Scientist: The target is a ferroxidase from Mucorales, possibly one domain of it: MVQTKDLLDSYRLETDECNYFQRAIILNNTPYDLTIEDYHRLSDKTMDNMVEMLEAIGDETNLNGFDVEYSQGVMTLKLGANGTYVINKQPPNKQIWVSSPKSGPKRYDYDIKYHRWFYHRDNHTLDELLNAELSDILQQKVDLLEGIEHD

The starting minibinder is: STFTLKEGVDLDKLIENAVLPISIHYVDDETIIMLAYRDEESGEEKDAAVILDKDGNSKVKMEN

A model of the two together, with the target as the first chain:
């Protein structure tokens, strides 16, 4: 029987090298494939805008435990008793990954034609998910990507 | 709902069968592992998030 410690040790070595494991991605039947440079530009624009908007919300909210941090492509949004979102860039897949305390894990792909990050199951967008969930949690209108300029 | 919450999941088996890459995040005293696994019945990759608390208890959110 493999011990949990031995498995985690093997996993850590593999994870350090496999964080960049690349797979071909089919983006909503769109044929365009992003360059890694375009991915970083587009994902950084998305993450930076969301952080800015969430910081503004945090300055005005009465929600105890609200805190947003962003570092090295990973955003942590704490909502006190409502739980914690983790939203991170995943460069090997050219994706943005979300762990939602409300709706669980989701992975988003960028579509150049529509200028949106899409979820492959039902084609909702990253902003649609977060706007809906955060508006409900905060009991106010949330529009994280309103006014972001597209290329 | 879009996910099923499970407790007491065998993490060794889940991680062993995960589709790479995965991500690991340390938030306060919790560890959050995001991964995908290939569902044997449908053949689809499905998303999961593992939340480990400081006491070693696990909760797994699995895509329906």
């Amino acid at each position: 029987m493999v011990q949990t410690k031995d498995l985690l040790d093997s996993y850590r070595l593999e994870t350090d090298e496999c964080n960049y494991f690349q797979r071909a991605i089919i983006l909503n039947n769109t044929p365009y494939d992003l360059t890694i440079e375009d991915y970083h530009r587009l994902s950084d624009k998305t993450m930076d805008n969301m952080v800015e908007m969430l910081e503004a919300i945090g300055d005005e909210t009465n929600l105890n435990g609200f805190d947003v941090e962003y570092s090295q492509g990973v955003m942590t949004l704490k909502l006190g008793a409502n739980g914690t979102y983790v939203i991170n860039k995943q460069p090997p897949n050219k994706q943005i990954w979300v762990s939602s305390p409300k709706s669980g894990p989701k992975r988003y792909d960028y579509d150049i034609k529509y200028h949106r990050w899409f979820y492959h199951r039902d084609n909702h967008t990253l902003d649609e998910l977060l706007n809906a969930e955060l508006s409900d949690i905060l009991q106010q209108k949330v529009d994280l990507l309103e006014g972001i300029e597209h290329d | 709902s879009t996910f099923t919450l499970k407790e007491g999941v065998d993490l060794d088996k889940l991680i062993e069968n995960a589709v790479l890459p995965i991500s690991i995040h340390y938030v306060d005293d919790e560890t959050i592992i995001m991964l995908a696994y290939r569902d044997e019945e449908s053949g689809e990759e499905k998303d999961a998030a593992v939340i480990l608390d400081k006491d070693g208890n696990s909760k797994v959110k699995m895509e329906n």

All structures and binding changes here are computed by a predictive model, not measured.

Would a binder with V19I+P21G+S23A beat the starting design? Its Val19 has no steady contact, Pro21 rests on target Gln90 and Asn93, and Ser23 on target Trp97.

Colleague: Most likely, yes, so it becomes the incumbent. Ala23 stays on target Trp97, which Gly21 grazes, and binder Leu20 and Ile22 gain backbone hydrogen bonds to target Asn93 and Gln90. Removing proline may free that strand to make them, though no mutation is tested alone.

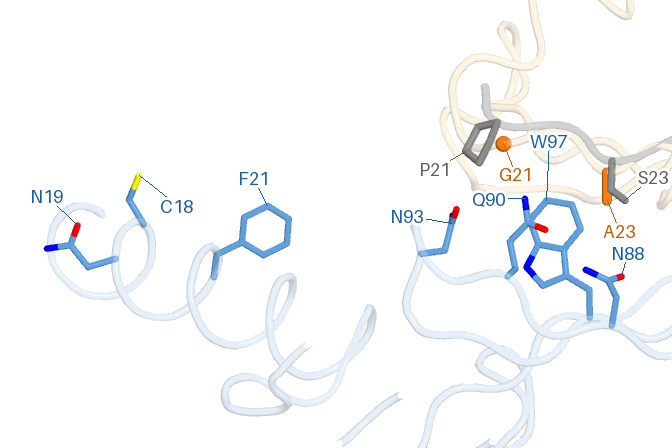
P21G and S23A by target Gln90, Asn93 and Trp97, with old side chains gray, new ones orange and target residues blue. In every panel, a dashed line is a polar contact in that particular model; some don't hold up in repeat predictions, and the text doesn't count them.

Scientist: Is F3K+V27A+E45D a stronger or weaker candidate? Binder Phe3 lies on target Gly104 and Pro105, Val27 on target Thr76, and Glu45 forms a salt bridge with target Arg107.

Colleague: Weaker, the model suggests. The binder shifts, its Lys3 and Ala27 find no steady partner, and Asp45 keeps only a backbone bond to target Arg121. Shorter side chains at 27 and 45 may not reach far enough.

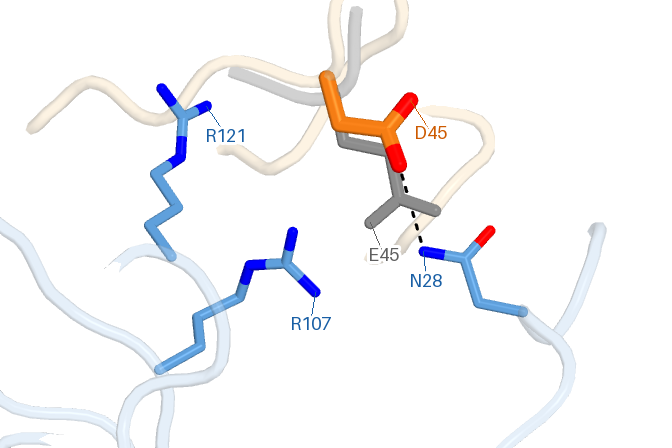
E45D near target Arg107 and Arg121, with the old binder laid onto the new pose.

Scientist: Would I regret ordering S42T+A49V? Binder Ser42 has no steady contact, and Ala49 touches target Pro105.

Colleague: No, predicted binding improves, and this is the new incumbent. Binder Thr42 stays clear, while Val49 still meets target Pro105. A larger nonpolar group may fit that ring more snugly, but the contacts don't settle it.

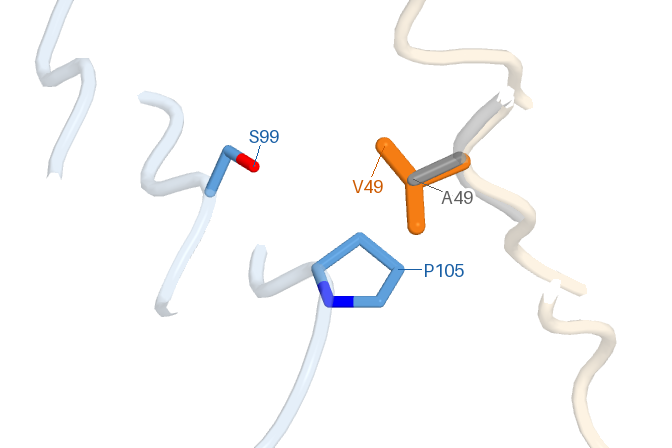
A49V beside target Ser99 and Pro105.

Scientist: Does I19V+A36L loosen the hold? Binder Ile19 has no lasting partner, and Ala36 sits against target Trp97 and Arg107.

Colleague: Yes, the predicted hold is greatly reduced. Binder Val19 remains free and Leu36 meets the same pair, but the pose moves. Leucine may be too bulky there.

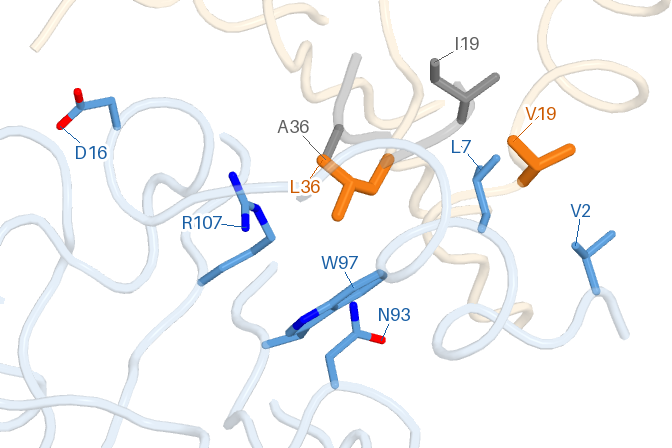
A36L and I19V, with target Asn93, Trp97 and Arg107.

Scientist: Would A36G+E63Q beat the incumbent? It trims that same alanine and changes binder Glu63, which pairs with target Arg121.

Colleague: Probably not; it should fall short. In a shifted pose, binder Gly36 only brushes target Trp97 and Arg107. Gln63 bonds to target Tyr119 and touches Arg121, without the salt bridge. Losing either the methyl group or the charge could be responsible.

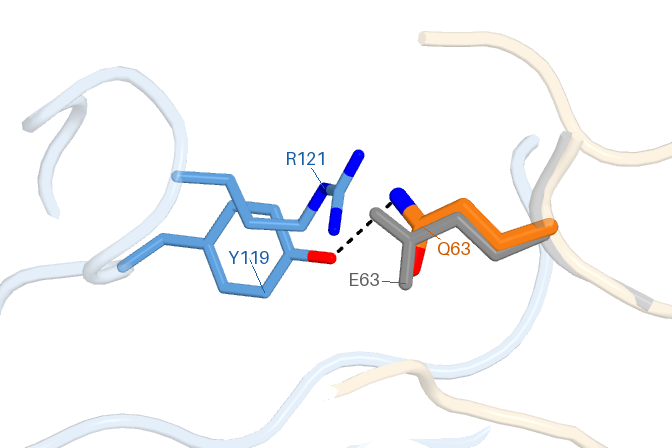
E63Q near target Tyr119 and Arg121, with the old binder overlaid on the new pose.

Scientist: Is F3Y+G21L+K61N stronger or weaker? Binder Phe3 rests on target Pro105, while Gly21 and Lys61 skim target Trp97 and Pro101, respectively.

Colleague: Far weaker, by prediction. The model cannot place the binder reliably, so there are no contacts to interpret. Leucine might crowd the strand around binder position 21.

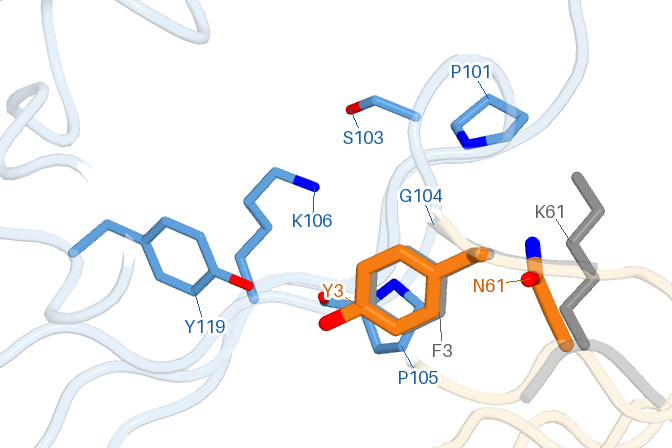
F3Y and K61N overlaid on the earlier pose, near target Pro101 and Pro105.

Scientist: Would I regret F3Y+V27T? Those binder positions lie on target Pro105 and Thr76, respectively.

Colleague: Probably; predicted binding gets much worse. Binder Tyr3 adds a hydrogen bond to the backbone of target Pro105, but the pose shifts, Thr27 leaves target Thr76, and binder Asp28 loses its salt bridge to target Lys78. That edge may need valine's nonpolar surface.

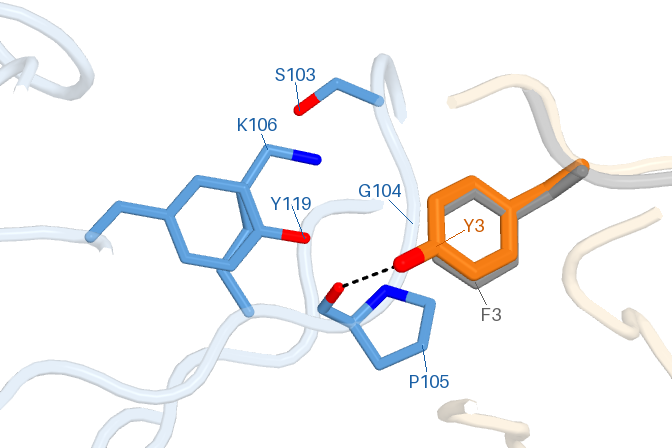
F3Y by target Gly104 and Pro105, with the old binder laid onto the new pose.

Scientist: Does H25N+E30D+R38Y weaken the grip? Binder His25 touches target Val74 and Val86 and hydrogen-bonds to target Asn88. Binder Glu30 and Arg38 have no steady contacts.

Colleague: No, the predicted grip is firmer, making this the incumbent. Binder Asn25 keeps both valines but loses target Asn88, while Asp30 and Tyr38 stay clear. As the pose shifts, binder Ile32 reaches target Val86, and Met34 reaches target Lys106 and Arg107. That packing may outweigh the lost contacts.

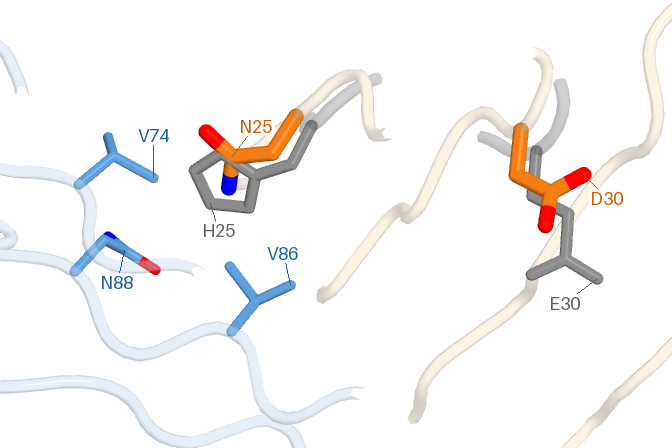
H25N and E30D, with target Val74, Val86 and Asn88.

Scientist: Would D28E+L35F+E45D outdo the incumbent? Binder Asp28 and Glu45 pair with target Lys78 and Arg107, and Leu35 grazes target Trp97.

Colleague: Probably not; it is predicted to do worse. Binder Glu28 keeps its salt bridge and Phe35 still only grazes, but Asp45 loses target Arg107. Again, aspartate seems too short.

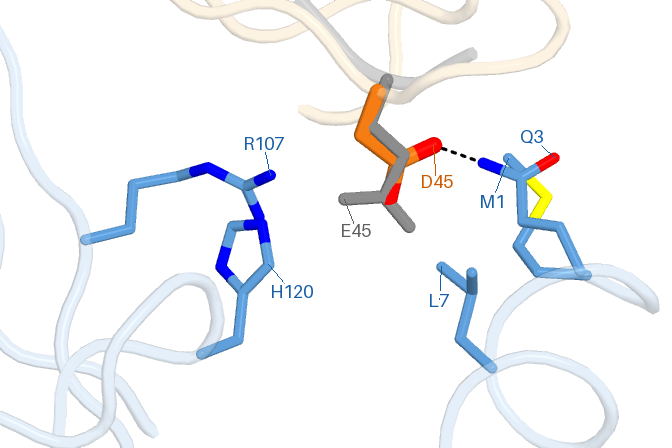
E45D with target Arg107 and His120.

Scientist: Is N25H+V49L+E63G stronger or weaker? Binder Asn25 touches target Val74 and Val86, Val49 touches target Ser99 and Pro105, and Glu63 now just brushes that proline.

Colleague: Neither; it seems equivalent, so the incumbent stays. Binder His25 regains its bond to target Asn88, Leu49 adds target Gly104, and Gly63 contributes little. The pose moves and binder Met62 leaves the target loop at Pro101, so gains and losses may cancel.

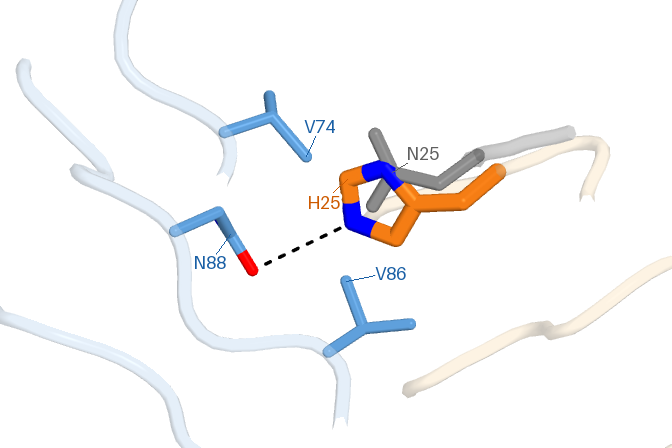
N25H among target Val74, Val86 and Asn88.

Scientist: Would I regret G8D+E16K? Neither binder residue has a steady target contact.

Colleague: Probably; computed binding gets worse. The new residues have none either, yet the pose shifts, and binder Ile32 and Met34 lose some packing. The contacts don't explain why; the effect may come through the binder's fold or charge.

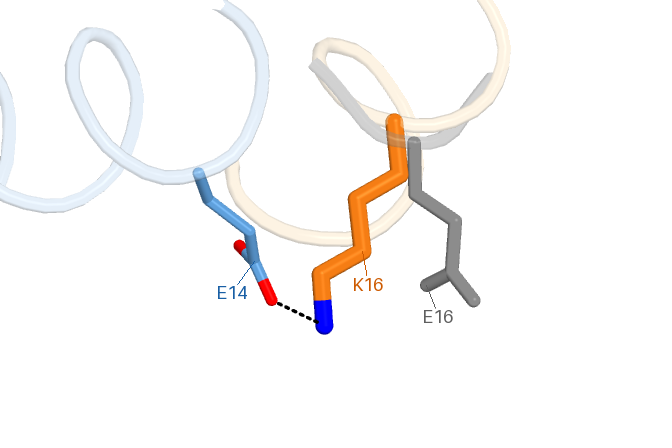
E16K and target Glu14, with the old binder overlaid on the new pose.

Scientist: Does V27Q+A36E+M62F reduce the hold? Binder Val27 meets target Thr76, Ala36 meets target Trp97 and Arg107, and Met62 meets target Pro101, Ser103 and Gly104.

Colleague: Yes, drastically in the model, which finds no trustworthy pose. Three packing residues grow at once, two becoming polar or charged, so the cause can't be singled out.

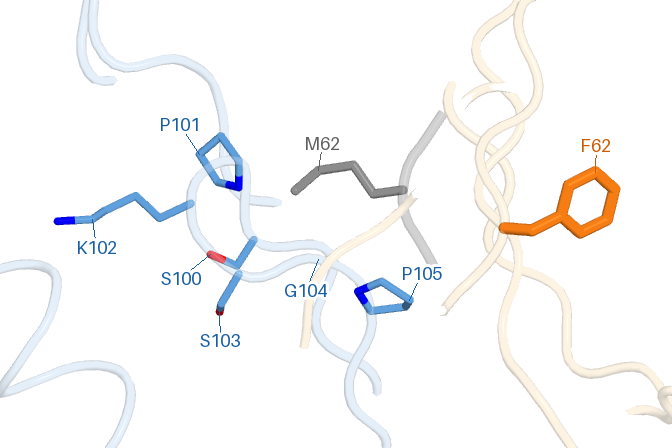
M62F overlaid on the earlier pose, by target Pro101, Ser103 and Gly104.

Scientist: Would E45D+K46L beat the incumbent? Binder Glu45 pairs with target Arg107, and Lys46 hardly touches target Arg121.

Colleague: Probably not; it should fall far short. Binder Leu46 only skims both arginines. In the shifted pose, binder Asp45 loses its salt bridge, and Asp47 loses one to target Arg121. Disturbing this charge network is the likely cost.

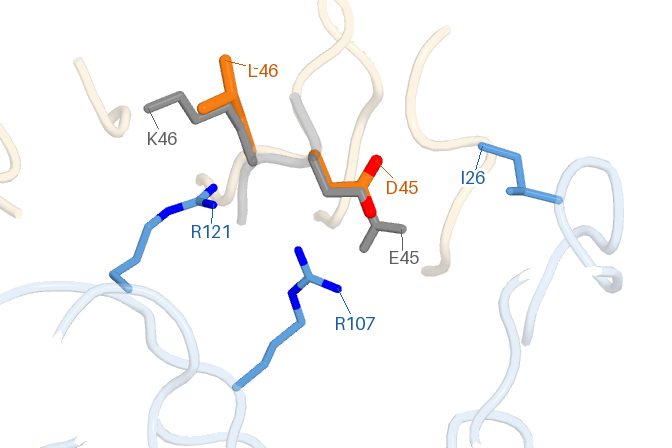
E45D and K46L near target Arg107 and Arg121, with the old binder laid onto the new pose.

Scientist: Is I19G+A36L+Y38K stronger or weaker? Of those binder residues, only Ala36 has steady contacts, with target Trp97 and Arg107.

Colleague: Weaker, it seems. Binder Leu36 keeps both partners and the other two stay free, but the pose moves and binder Asn64 loses its bond to target Ser103. Crowding at 36 again fits, though position 19 changes in both Leu36 variants.

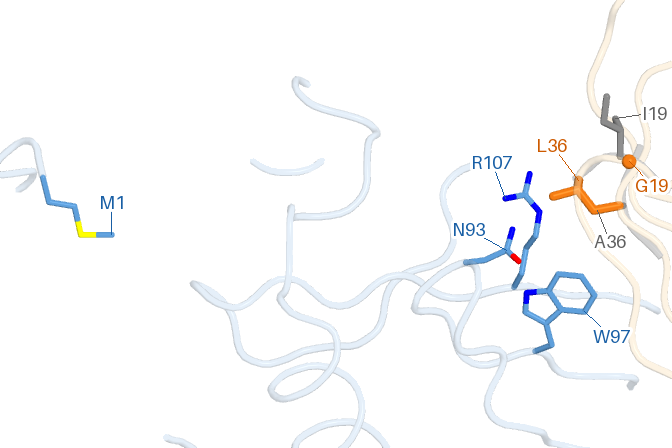
A36L and I19G, with target Asn93, Trp97 and Arg107.

Scientist: Would I regret A23L+A48I? Binder Ala23 rests on target Trp97, and Ala48 brushes target Pro105.

Colleague: Probably; predicted binding declines. Binder Ile48 adds little, while Leu23 extends to target Asn88 and Gln90. However, binder Asn25, Ile32 and Met34 each lose a packing partner, so leucine may prop the surfaces apart.

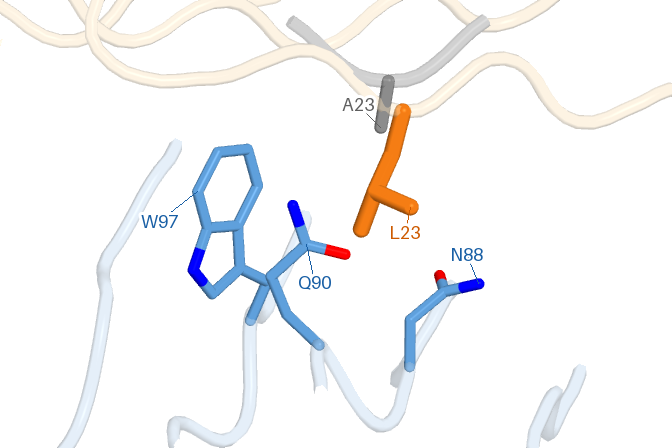
A23L by target Asn88, Gln90 and Trp97, with the old binder overlaid on the new pose.

Scientist: Does G21L+E63H+N64D loosen the grip? Binder Gly21 and Glu63 skim target Trp97 and Pro105, and Asn64 hydrogen-bonds to the target backbone at Ser103 and Pro105.

Colleague: Yes, the predicted grip is far weaker, with no dependable pose. Both Leu21 variants end this way, which points to crowding. Aspartate at 64 also lacks the side-chain amide that donates hydrogen bonds.

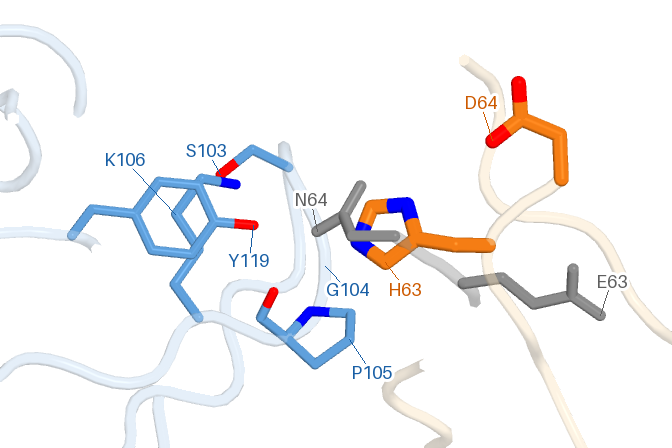
N64D and E63H overlaid on the earlier pose, near target Ser103 and Pro105.

Scientist: Would M34I+D47Y+M62L surpass the incumbent? Binder Met34 spans target Trp97, Pro105, Lys106 and Arg107, Asp47 pairs with target Arg107 and Arg121, and Met62 lies along the target's Pro101 loop.

Colleague: Probably not; it should bind less well. The pose shifts, binder Ile34 keeps only target Trp97 and Pro105, and Leu62 comes away. Binder Tyr47 bonds to the backbone of target Arg107 but cannot form salt bridges. Both lost charge and lost methionine reach could matter.

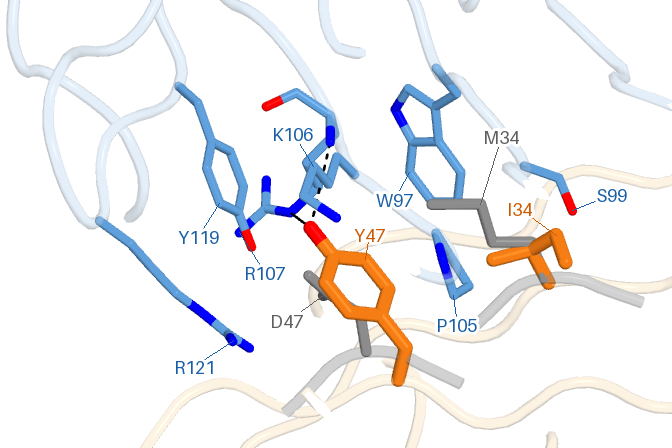
D47Y and M34I by target Trp97, Pro105 and Arg107, with the old binder laid onto the new pose.

Scientist: Is Y38S+D47Y stronger or weaker? Binder Tyr38 has no steady partner, and Asp47 bridges those two target arginines.

Colleague: Much weaker, the model suggests. Binder Ser38 stays clear and Tyr47 hydrogen-bonds to target Arg107, but the pose shifts and binder Met34 and Ala36 leave that arginine. A neutral ring seems a poor substitute for the acid, though Tyr38 may also matter indirectly.

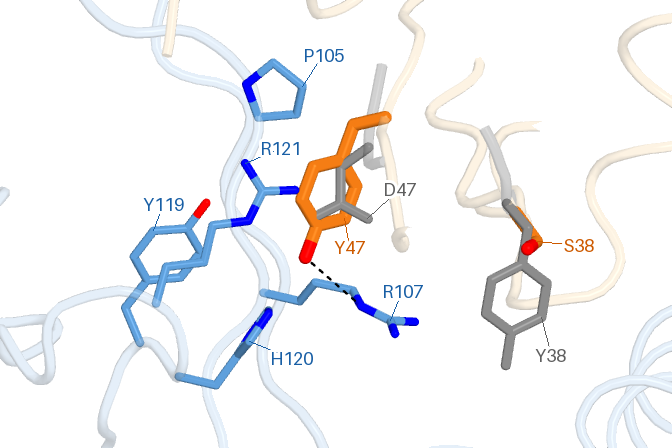
D47Y and Y38S, with target Pro105, Arg107 and Arg121, and the old binder overlaid on the new pose.

Scientist: Which design is best overall?

Colleague: The incumbent carrying V19I+P21G+S23A, S42T+A49V and H25N+E30D+R38Y. It is predicted to bind far better than the start, with a confidently modelled interface: STFTLKEGVDLDKLIENAILGIAINYVDDDTIIMLAYYDEETGEEKDAVVILDKDGNSKVKMEN

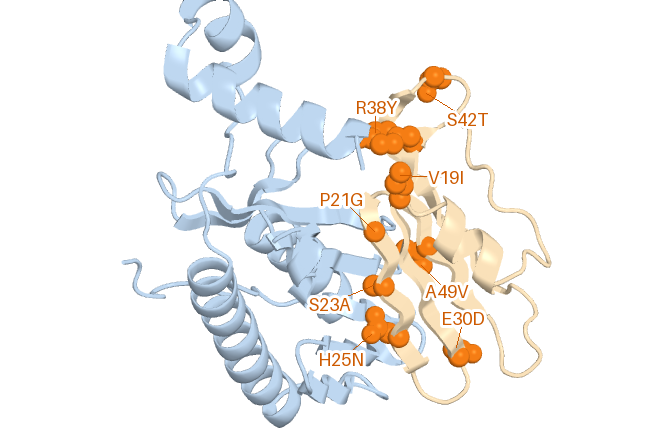
The final complex, with the target pale blue, the binder pale orange and changed side chains as orange spheres.

Scientist: What does this target want from a binder?

Colleague: The predictions favor acids facing its basic residues: binder Glu45 and Asp47 at target Arg107 and Arg121, and binder Asp28 at target Lys78. Around target Trp97 they favor small residues, binder Gly21, Ala23 and Ala36, with the backbone at 20 and 22 free to hydrogen-bond.

Nonpolar packing comes from binder Val27 on target Thr76, Ile32 on target Val86, and Met34, Val49 and Met62 along the target's stretch from Trp97 to Arg107, where binder Asn64 adds hydrogen bonds. Binder position 25 appears to accept asparagine or histidine.

Since the mutations come in groups, these lessons are inferences, but the predictions argue against bulk at binder positions 21, 23 and 36, a smaller or polar residue at 27, a shorter acid at 45, and losing the charge at 47.